# Mutating a nanobody against an aminoglycoside acetyltransferase

The target is aminoglycoside N(6')-acetyltransferase type 1, a bacterial enzyme that inactivates aminoglycoside antibiotics. The site spans helices, strands and loops, mixing acidic side chains with arginines and aromatic rings.

Target sequence: MDGITKDSIKTAKLMKQLWPQLTDKEAIDEVKRYTNGKNTAIFTEVENDTIVGLALCSLRFDYVEGCKYSPVGFLEGIIVDEEYRLKDIAKNLCTKCEEWAKNKGCKEFASDCTLTNTNSIRFHLNIGFQEANRIIHFKKKL

Starting nanobody: EVQLVESGGGVVQPGGSLRLSCVASRIALSIYPMAWYRQTPGNQRDWLATILRHGSTYYADSVKGRFTVSRDNAKNTVYLQMNSLRPEDTALYYCRDSISDYWGQGTLVTVSS

Folding the sequences together gives this model.
């Protein structure tokens, strides 16, 4: 059975921008996992019949830095096509994730990003996230 | 579908050690935190340990200092090294990524004198 649709292919293409290490098949499978999971959700924005943005969210029951309740609603990823990068699209997608988590009974909504992703840091702060922690990893080759 | 398969359980005496393995069927293991849980009959599952995608680890107080979580992304495998085992560590042990919906079969650890 072919489980691939045009919408799934376009959504998977955006997901690969978020996680470039995914193959086409892995991205399609991940779209299906978010779509079909009871503790996950995916939201998309459409402009002119084209999917231009997505947000991925989940309920996390294990450790989440800075949170004290369980489960925690978590923004797993958010990406908007560079031609459509307006604050309102990403904000609207995140709001949908927040409402989804609230309807699932969450009292907290969390996210993370890399320290070098200054646009993501600014975005999170602008839409009401508070910085919980920063982690610097060190390694030494022997 | 994504599968996480636990193994490495067995029977061990108090004070002994075991290493549990959790093998993922998908390459996306490095995207999500991974966590270990355990469950005794009639009780809900207890969180034990989490390893973040960058390698930071966190532990429940009940196992801190005795259990160590690690991952090998090249093998799509997460490990739980359990040392100084006690009878109260007897349980089914499960692993999950942070967005898993369902529990697998787990791997049974029995610590008996």
């Amino acid at each position: 059975m072919d489980g691939i649709t045009k919408d799934s292919i376009k959504t998977a293409k955006l997901m690969k921008q978020l996680w470039p290490q995914l193959t086409d098949k892995e991205a399609i499978d991940e779209v299906k996992r978010y779509t079909n999971g009871k503790n996950t959700a995916i939201f998309t924005e459409v402009e002119n019949d084209t999917i231009v943005g997505l947000a991925l969210c989940s309920l996390r029951f294990d450790y989440v830095e800075g949170c004290k309740y369980s489960p925690v609603g978590f923004l797993e990823g958010i990406i908007v096509d560079e031609e459509y990068r307006l604050k309102d699209i990403a904000k609207n997608l995140c709001t949908k994730c927040e409402e989804w988590a609230k309807n699932k009974g969450c009292k907290e909504f969390a996210s993370d990003c890399t320290l070098t992703n200054t646009n993501s840091i600014r975005f999170h702060l602008n839409i009401g996230f508070q910085e919980a922690n920063r982690i610097i990893h060190f390694k030494k080759k022997l | 579908e994504v599968q996480l398969v636990e193994s490495g359980g067995g029977v061990v005496q108090p004070g002994g050690s075991l290493r549990l393995s959790c093998v993922a069927s998908r390459i996306a293991l490095s995207i999500y935190p991974m966590a270990w849980y355990r469950q005794t009959p009639g009780n809900q599952r207890d969180w034990l340990a989490t390893i973040l995608r960058h390698g930071s680890t966190y532990y429940a107080d009940s196992v801190k200092g005795r259990f160590t979580v690690s991952r090998d992304n090249a093998k799509n495998t997460v490990y739980l090294q359990m040392n100084s085992l006690r009878p109260e560590d007897t349980a089914l042990y499960y692993c999950r990524d942070s967005i898993s919906d369902y529990w697998g079969q787990g791997t049974l650890v029995t610590v008996s004198s």

All structures and outcomes here come from computation, and none is measured at the bench. Numbering runs sequentially along each chain, without an antibody scheme, and residues belong to the nanobody unless marked as the target's.

Each step mutates the binding loops (CDR1, CDR2 and CDR3) of the baseline, the best design so far. Mutations carry forward only when the variant outperforms it.

## Step 1: Gly55Ser, Ser98Arg

Problem: What do Gly55Ser in CDR2 and Ser98Arg in CDR3 do?

Solution: The variant underperforms badly in silico. Gly55 only grazes target His137, while Ser98 rests against target Arg60. A second arginine there might be repelled, but the variant has no reliable predicted placement to check this against.

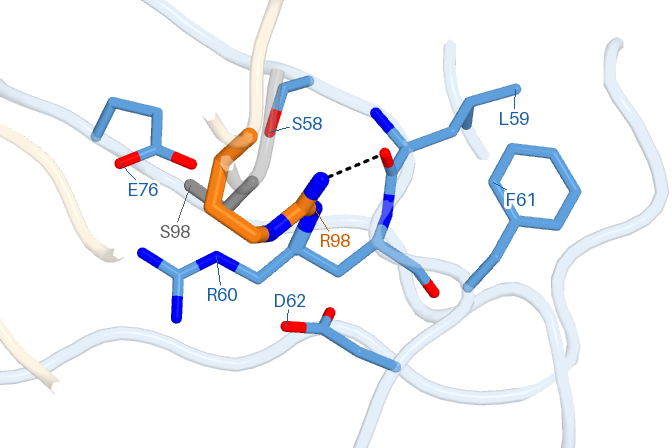
Ser98Arg near target Arg60 and Asp62, with the old side chain gray, the new one orange and target residues blue. These views use one predicted model apiece and draw its polar contacts as dashes; the description keeps to bonds found in a majority of the models.

## Step 2: Ser98Met, Asp101Arg, Tyr102Val

Problem: How does CDR3 take Ser98Met, Asp101Arg and Tyr102Val?

Solution: In silico, it underperforms by a wide margin. In the baseline, Ser98 meets target Arg60 and Asp101 hydrogen-bonds to the backbone of target Lys38. Reversing the charge beside that lysine may hurt, though the new geometry is too uncertain to say.

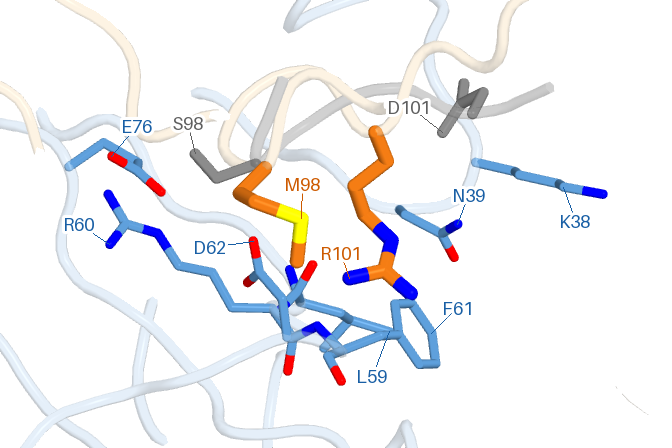
Asp101Arg and Ser98Met, overlaid on the baseline pose near target Lys38 and Arg60.

## Step 3: His54Tyr, Ser100Gln

Problem: What follows from His54Tyr in CDR2 and Ser100Gln in CDR3?

Solution: The pair greatly outperforms in silico and becomes the baseline. Whereas His54 contacts target His137, Tyr54 lies against target Asp112, Cys113 and Thr114. Gln100 packs against target Arg33, which serine hardly reaches. The larger side chains plausibly fit more closely, although neither is tested alone and Arg53 loses its salt bridge to target Asp112.

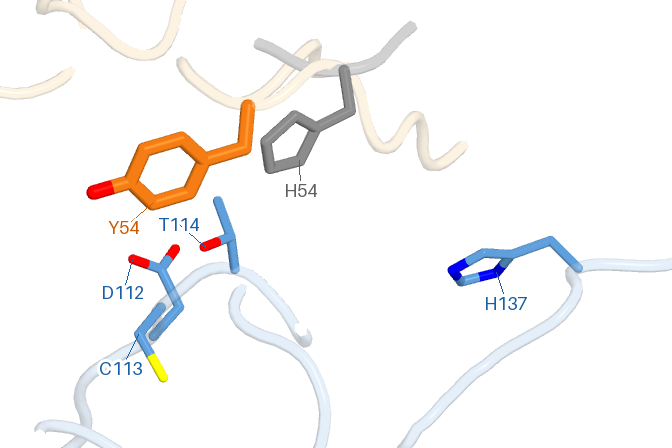
His54Tyr beside target Asp112, Cys113, Thr114 and His137.

## Step 4: Pro33Ile, Arg53Ile, Ser98Arg

Problem: What happens with Pro33Ile, Arg53Ile and Ser98Arg, one in each loop?

Solution: This combination underperforms heavily in silico. It removes the proline beside target Arg60, the arginine paired with target Glu76 and the serine now hydrogen-bonded to target Asp62. Any of these could matter, and no dependable arrangement emerges.

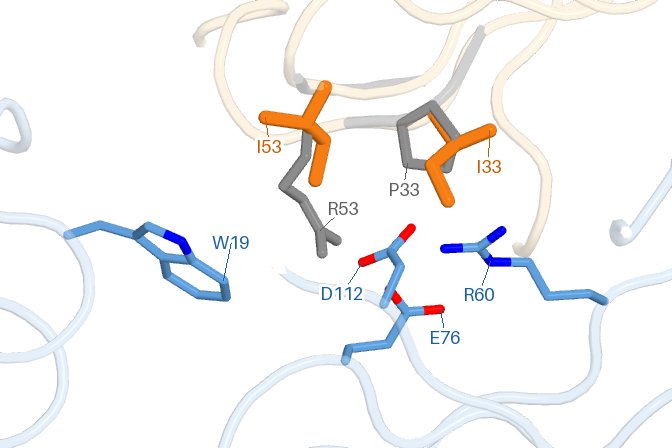
Arg53Ile and Pro33Ile, overlaid on the baseline pose near target Arg60 and Glu76.

## Step 5: Ile31Val, Tyr32Phe, Pro33Tyr

Problem: How does CDR1 respond to Ile31Val, Tyr32Phe and Pro33Tyr?

Solution: The design underperforms severely in silico and cannot be placed with confidence. Valine shortens a side chain touching target Trp19 and Leu22, phenylalanine lacks a hydroxyl for target Glu30, and tyrosine may crowd target Arg60.

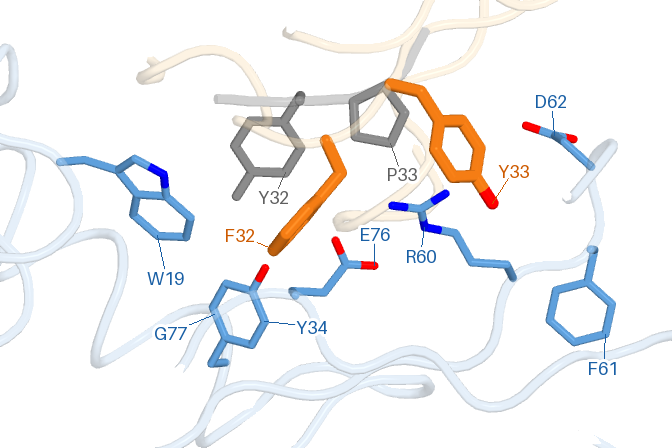
Pro33Tyr and Tyr32Phe, overlaid on the baseline pose near target Tyr34 and Arg60.

## Step 6: Leu52Asn, Arg53Lys, Ile99Val

Problem: What comes of Leu52Asn and Arg53Lys in CDR2, with Ile99Val in CDR3?

Solution: Together they outperform in silico, and all three join the baseline. Asn52 hydrogen-bonds to target Asp112, which leucine only brushes. Lys53 keeps the salt bridge to target Glu76, adds one to Asp112 and avoids arginine's close approach to target Arg60. Val99 retains packing with target Tyr34 and Glu76 and adds Arg60. Better polar matching probably helps, but the credit is shared.

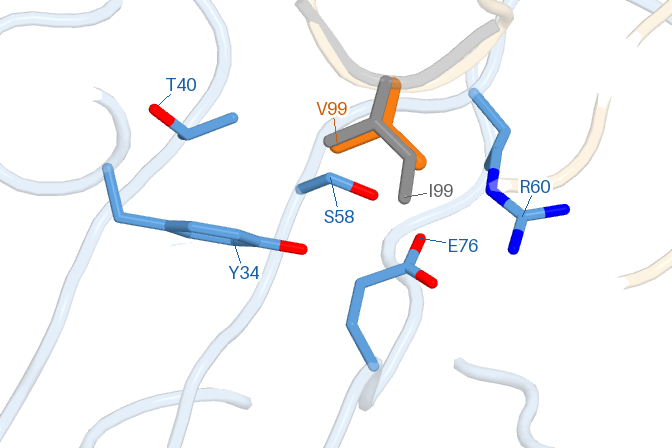
Ile99Val among target Tyr34, Arg60 and Glu76.

## Step 7: Tyr32Arg, Ser56Gly, Val99Ile

Problem: Where do Tyr32Arg, Ser56Gly and Val99Ile, spread across the loops, leave the design?

Solution: It performs about the same in silico. Arg32 turns a hydrogen bond with target Glu30 into a salt bridge, but sits near target Arg33, so attraction and repulsion may cancel. Gly56 gives up the hydrogen bond to target His137, and Ile99 loses contact with target Arg60.

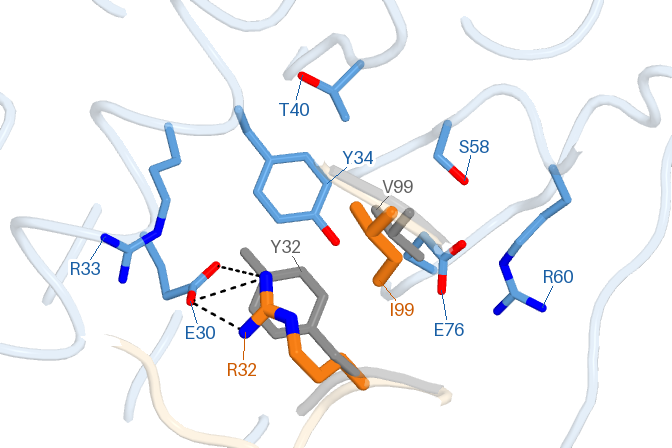
Val99Ile and Tyr32Arg near target Glu30, Arg33, Tyr34 and Glu76.

## Step 8: Ser30Gly, Tyr54Asp, Asp101Glu

Problem: What is the effect of Ser30Gly in CDR1, Tyr54Asp in CDR2 and Asp101Glu in CDR3?

Solution: The variant underperforms in silico. Gly30 drops a hydrogen bond to target Gln21. Asp54 loses the ring's packing and brings negative charge toward target Asp112, whose salt bridge with the binder's Lys53 disappears. These losses apparently outweigh Glu101's new contacts with target Asn39 and Phe61.

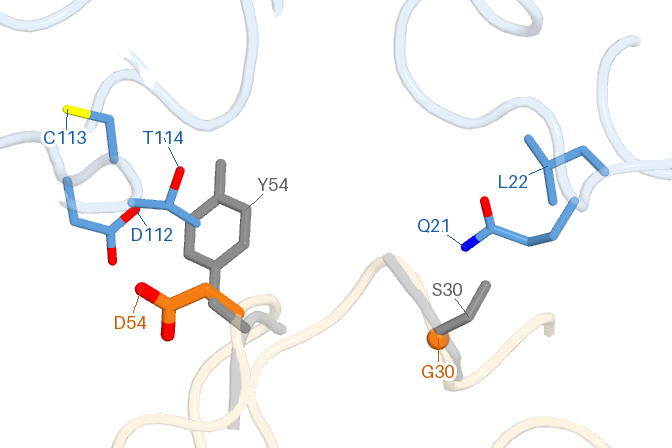
Tyr54Asp and Ser30Gly near target Gln21, Asp112 and Thr114.

## Step 9: Thr57Val, Val99Ala

Problem: How do Thr57Val in CDR2 and Val99Ala in CDR3 fare?

Solution: They underperform sharply in silico. Ala99 still touches target Glu76 but no longer reaches Tyr34 or Arg60, and the binder's Arg96 loses its salt bridge to target Asp62. Position 57 has little contact either way, so underfilling at 99 is the likelier cause.

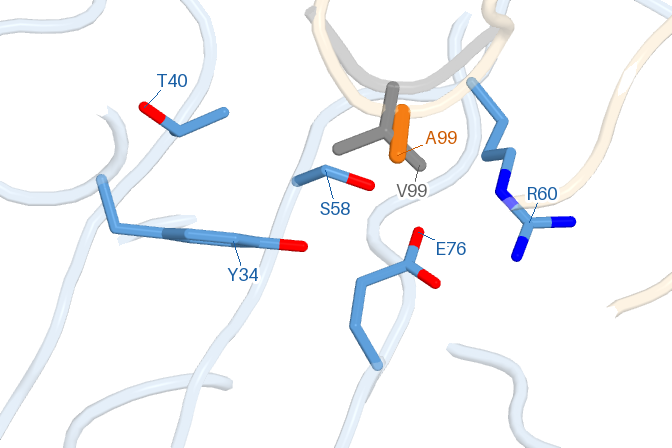
Val99Ala among target Tyr34, Arg60 and Glu76.

## Step 10: Pro33Glu, Tyr102Thr

Problem: What do Pro33Glu in CDR1 and Tyr102Thr in CDR3 change?

Solution: In silico, the pair underperforms. Glu33 forms a salt bridge with target Arg60 but also approaches the target's acidic Asp62 and Asp112, which may erase the benefit. Thr102 loses tyrosine's packing against target Arg33.

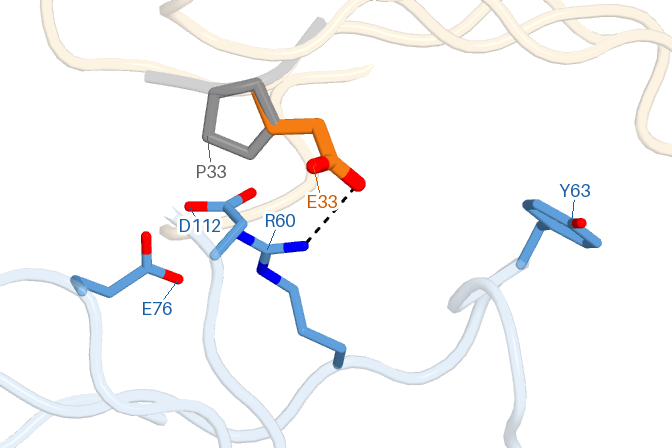
Pro33Glu beside target Arg60 and Asp112.

## Step 11: Pro33Ala, Ser56Gly, Gln100Thr

Problem: What if Pro33Ala, Ser56Gly and Gln100Thr shorten a side chain in each loop?

Solution: The trimmed design underperforms in silico. Packing fades between position 33 and target Arg60, and between 100 and target Arg33. The hydrogen bond to target His137 also goes, but step 7 absorbs that loss, making the packing more suspect.

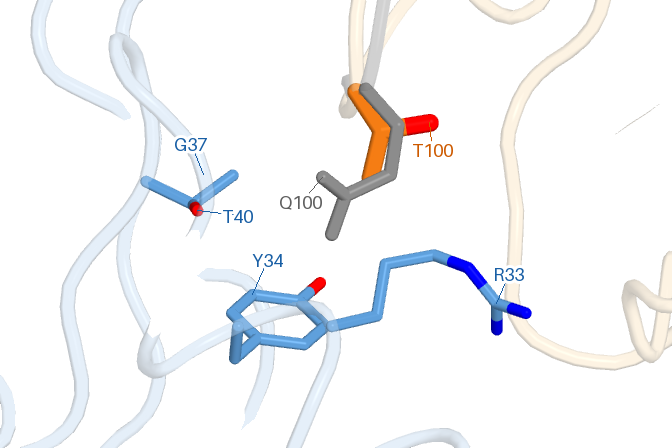
Gln100Thr near target Arg33 and Tyr34.

## Step 12: Arg96Glu, Asp101Tyr, Tyr102Phe

Problem: How do Arg96Glu, Asp101Tyr and Tyr102Phe play out in CDR3?

Solution: They underperform drastically in silico, leaving no trustworthy model of the complex. Arg96 pairs with target Asp62 in the baseline, so glutamate could turn attraction into repulsion. The other mutations, near target Asn39 and Arg33, may contribute.

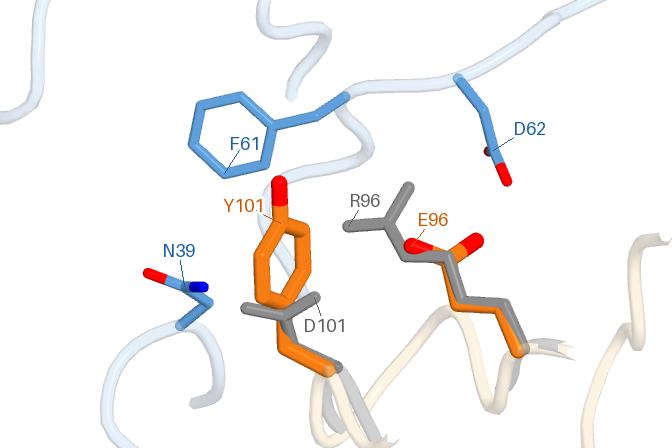
Asp101Tyr and Arg96Glu, overlaid on the baseline pose near target Asn39, Phe61 and Asp62.

## Step 13: Ala28Val, Tyr32Arg

Problem: What results from Ala28Val and Tyr32Arg in CDR1?

Solution: The variant roughly matches the baseline in silico. Val28 trades a backbone hydrogen bond to target Glu30 for packing against target Leu22 and Glu26. Arg32 again meets both Glu30 and Arg33 on the target, while the binder's Lys53 loses its salt bridge to target Glu76. The exchanges seem to balance.

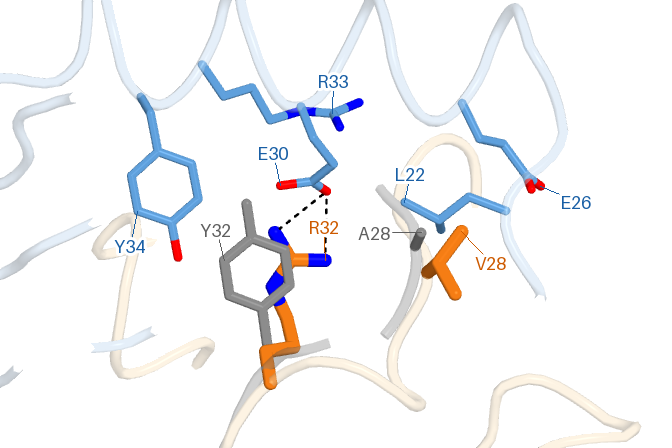
Ala28Val and Tyr32Arg near target Leu22, Glu26, Glu30 and Arg33.

## Step 14: Tyr32Arg, Ser56Gly, Gln100Phe

Problem: How do Tyr32Arg and Ser56Gly behave alongside Gln100Phe in CDR3?

Solution: In silico, it is roughly a draw. Phe100 extends glutamine's contact with target Arg33 to Glu30, Tyr34 and Thr40. Arg32 keeps its mixed charge surroundings, and hydrogen bonds to target His137 and Asp112 disappear, perhaps offsetting the broader packing.

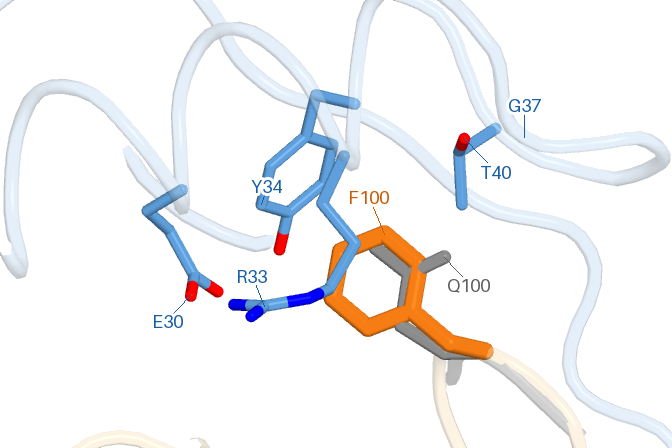
Gln100Phe among target Glu30, Arg33, Tyr34 and Thr40.

## Step 15: Ala28Gly, Tyr32Phe, Ser56Trp

Problem: What about Ala28Gly and Tyr32Phe in CDR1, plus Ser56Trp in CDR2?

Solution: This set underperforms in silico. Trp56 keeps a hydrogen bond to target His137 and adds packing against Ile135, but both CDR1 positions lose their hydrogen bonds to target Glu30. A looser CDR1 may cost more than tryptophan supplies.

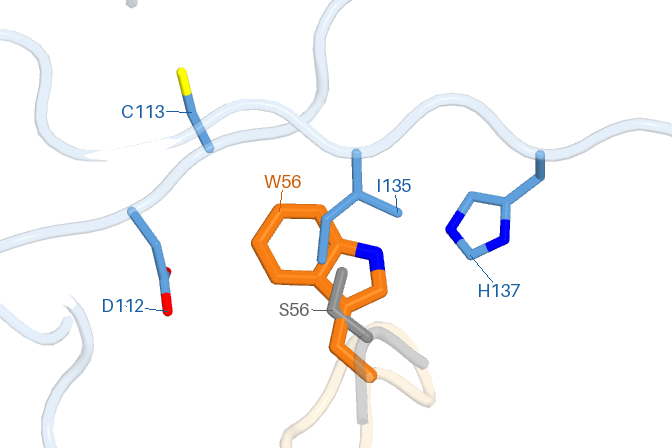
Ser56Trp beside target Ile135 and His137.

## Step 16: Tyr58Asp, Tyr102Gln

Problem: What happens when Tyr58Asp in CDR2 and Tyr102Gln in CDR3 replace two rings?

Solution: The result underperforms in silico. Tyr58 lies against target Tyr63, Glu65 and Ile135, whereas aspartate keeps only the Tyr63 packing and puts like charge near Glu65. Gln102 loses contact with target Arg33. Lost surface and repulsion are both plausible causes.

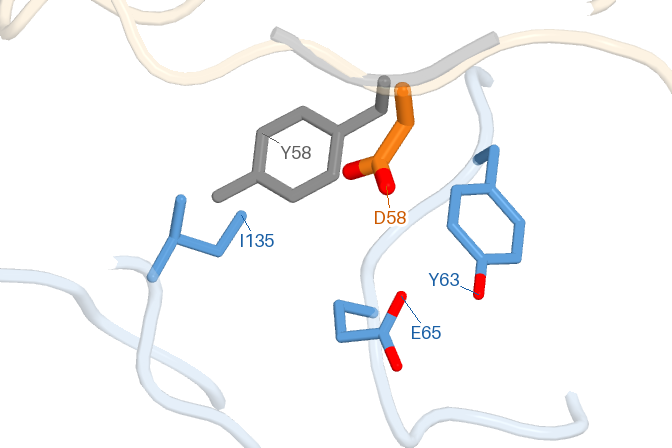
Tyr58Asp near target Tyr63, Glu65 and Ile135.

## Step 17: Ile31Thr, Ser56Arg, Tyr58Ser

Problem: How does Ile31Thr in CDR1 combine with Ser56Arg and Tyr58Ser in CDR2?

Solution: In silico, the trio underperforms. Thr31 holds on to target Trp19 and Leu22 but loses Glu30. Arg56 swaps the hydrogen bond to target His137 for contact with Ile135, and Ser58 retains only target Tyr63. As in step 16, losing the ring at 58 may matter.

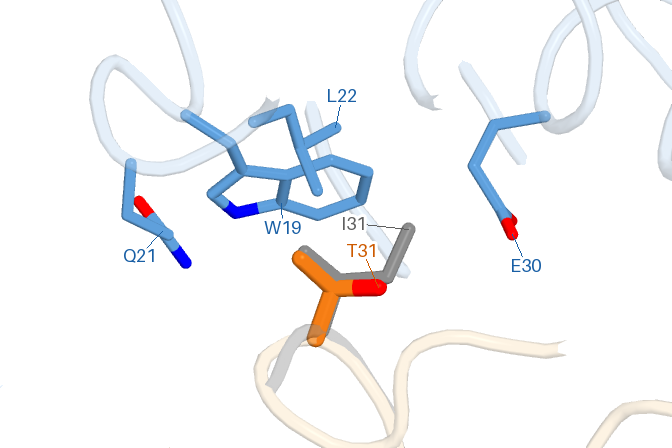
Ile31Thr among target Trp19, Leu22 and Glu30.

## Step 18: Thr50Arg, Thr57Asn

Problem: What do Thr50Arg and Thr57Asn bring to CDR2?

Solution: Performance in silico is essentially unchanged. Thr50 only skims target Tyr63, whereas Arg50 forms a salt bridge with target Glu65. Position 57 stays at the fringe of target Ile135. The contacts do not explain why the added bridge brings no gain.

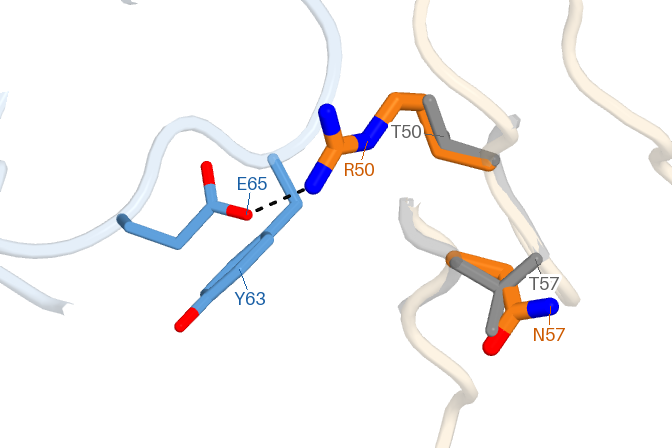
Thr50Arg and Thr57Asn near target Tyr63 and Glu65.

## The final design: Leu52Asn, Arg53Lys, His54Tyr, Ile99Val, Ser100Gln

The best design comes from step 6 and includes the mutations of step 3. It far outperforms the starting nanobody in silico, with a confidently predicted interface.

Final sequence: EVQLVESGGGVVQPGGSLRLSCVASRIALSIYPMAWYRQTPGNQRDWLATINKYGSTYYADSVKGRFTVSRDNAKNTVYLQMNSLRPEDTALYYCRDSVQDYWGQGTLVTVSS

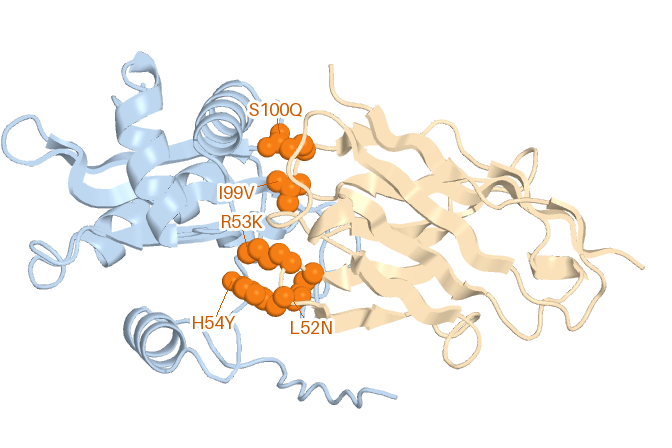
The final complex, with the target pale blue, the binder pale orange and side chains that differ from the start as orange spheres.

## What this target wants

Every step combines mutations, so preferences at single positions are inferences.

In CDR1, the predictions favor hydrophobic Ile31 against target Trp19 and Leu22, a hydrogen-bond donor at 32 (tyrosine or arginine) for target Glu30, and Pro33 against target Arg60.

In CDR2, they favor polar Asn52 and positive Lys53 facing the target's acidic Glu76 and Asp112 patch, with aromatic rings at 54 and 58 for packing.

In CDR3, they favor Arg96 and small, polar Ser98 for target Asp62, valine or isoleucine at 99 beside target Tyr34, and glutamine or phenylalanine at 100, which joins Tyr102 against target Arg33.

The predictions disfavor acids at 33, 54, 58 and 96, all near target acids, along with long side chains at 98, alanine at 99 and phenylalanine at 32. On this mixed surface, a new salt bridge has to be weighed against neighboring charges and any packing lost with it.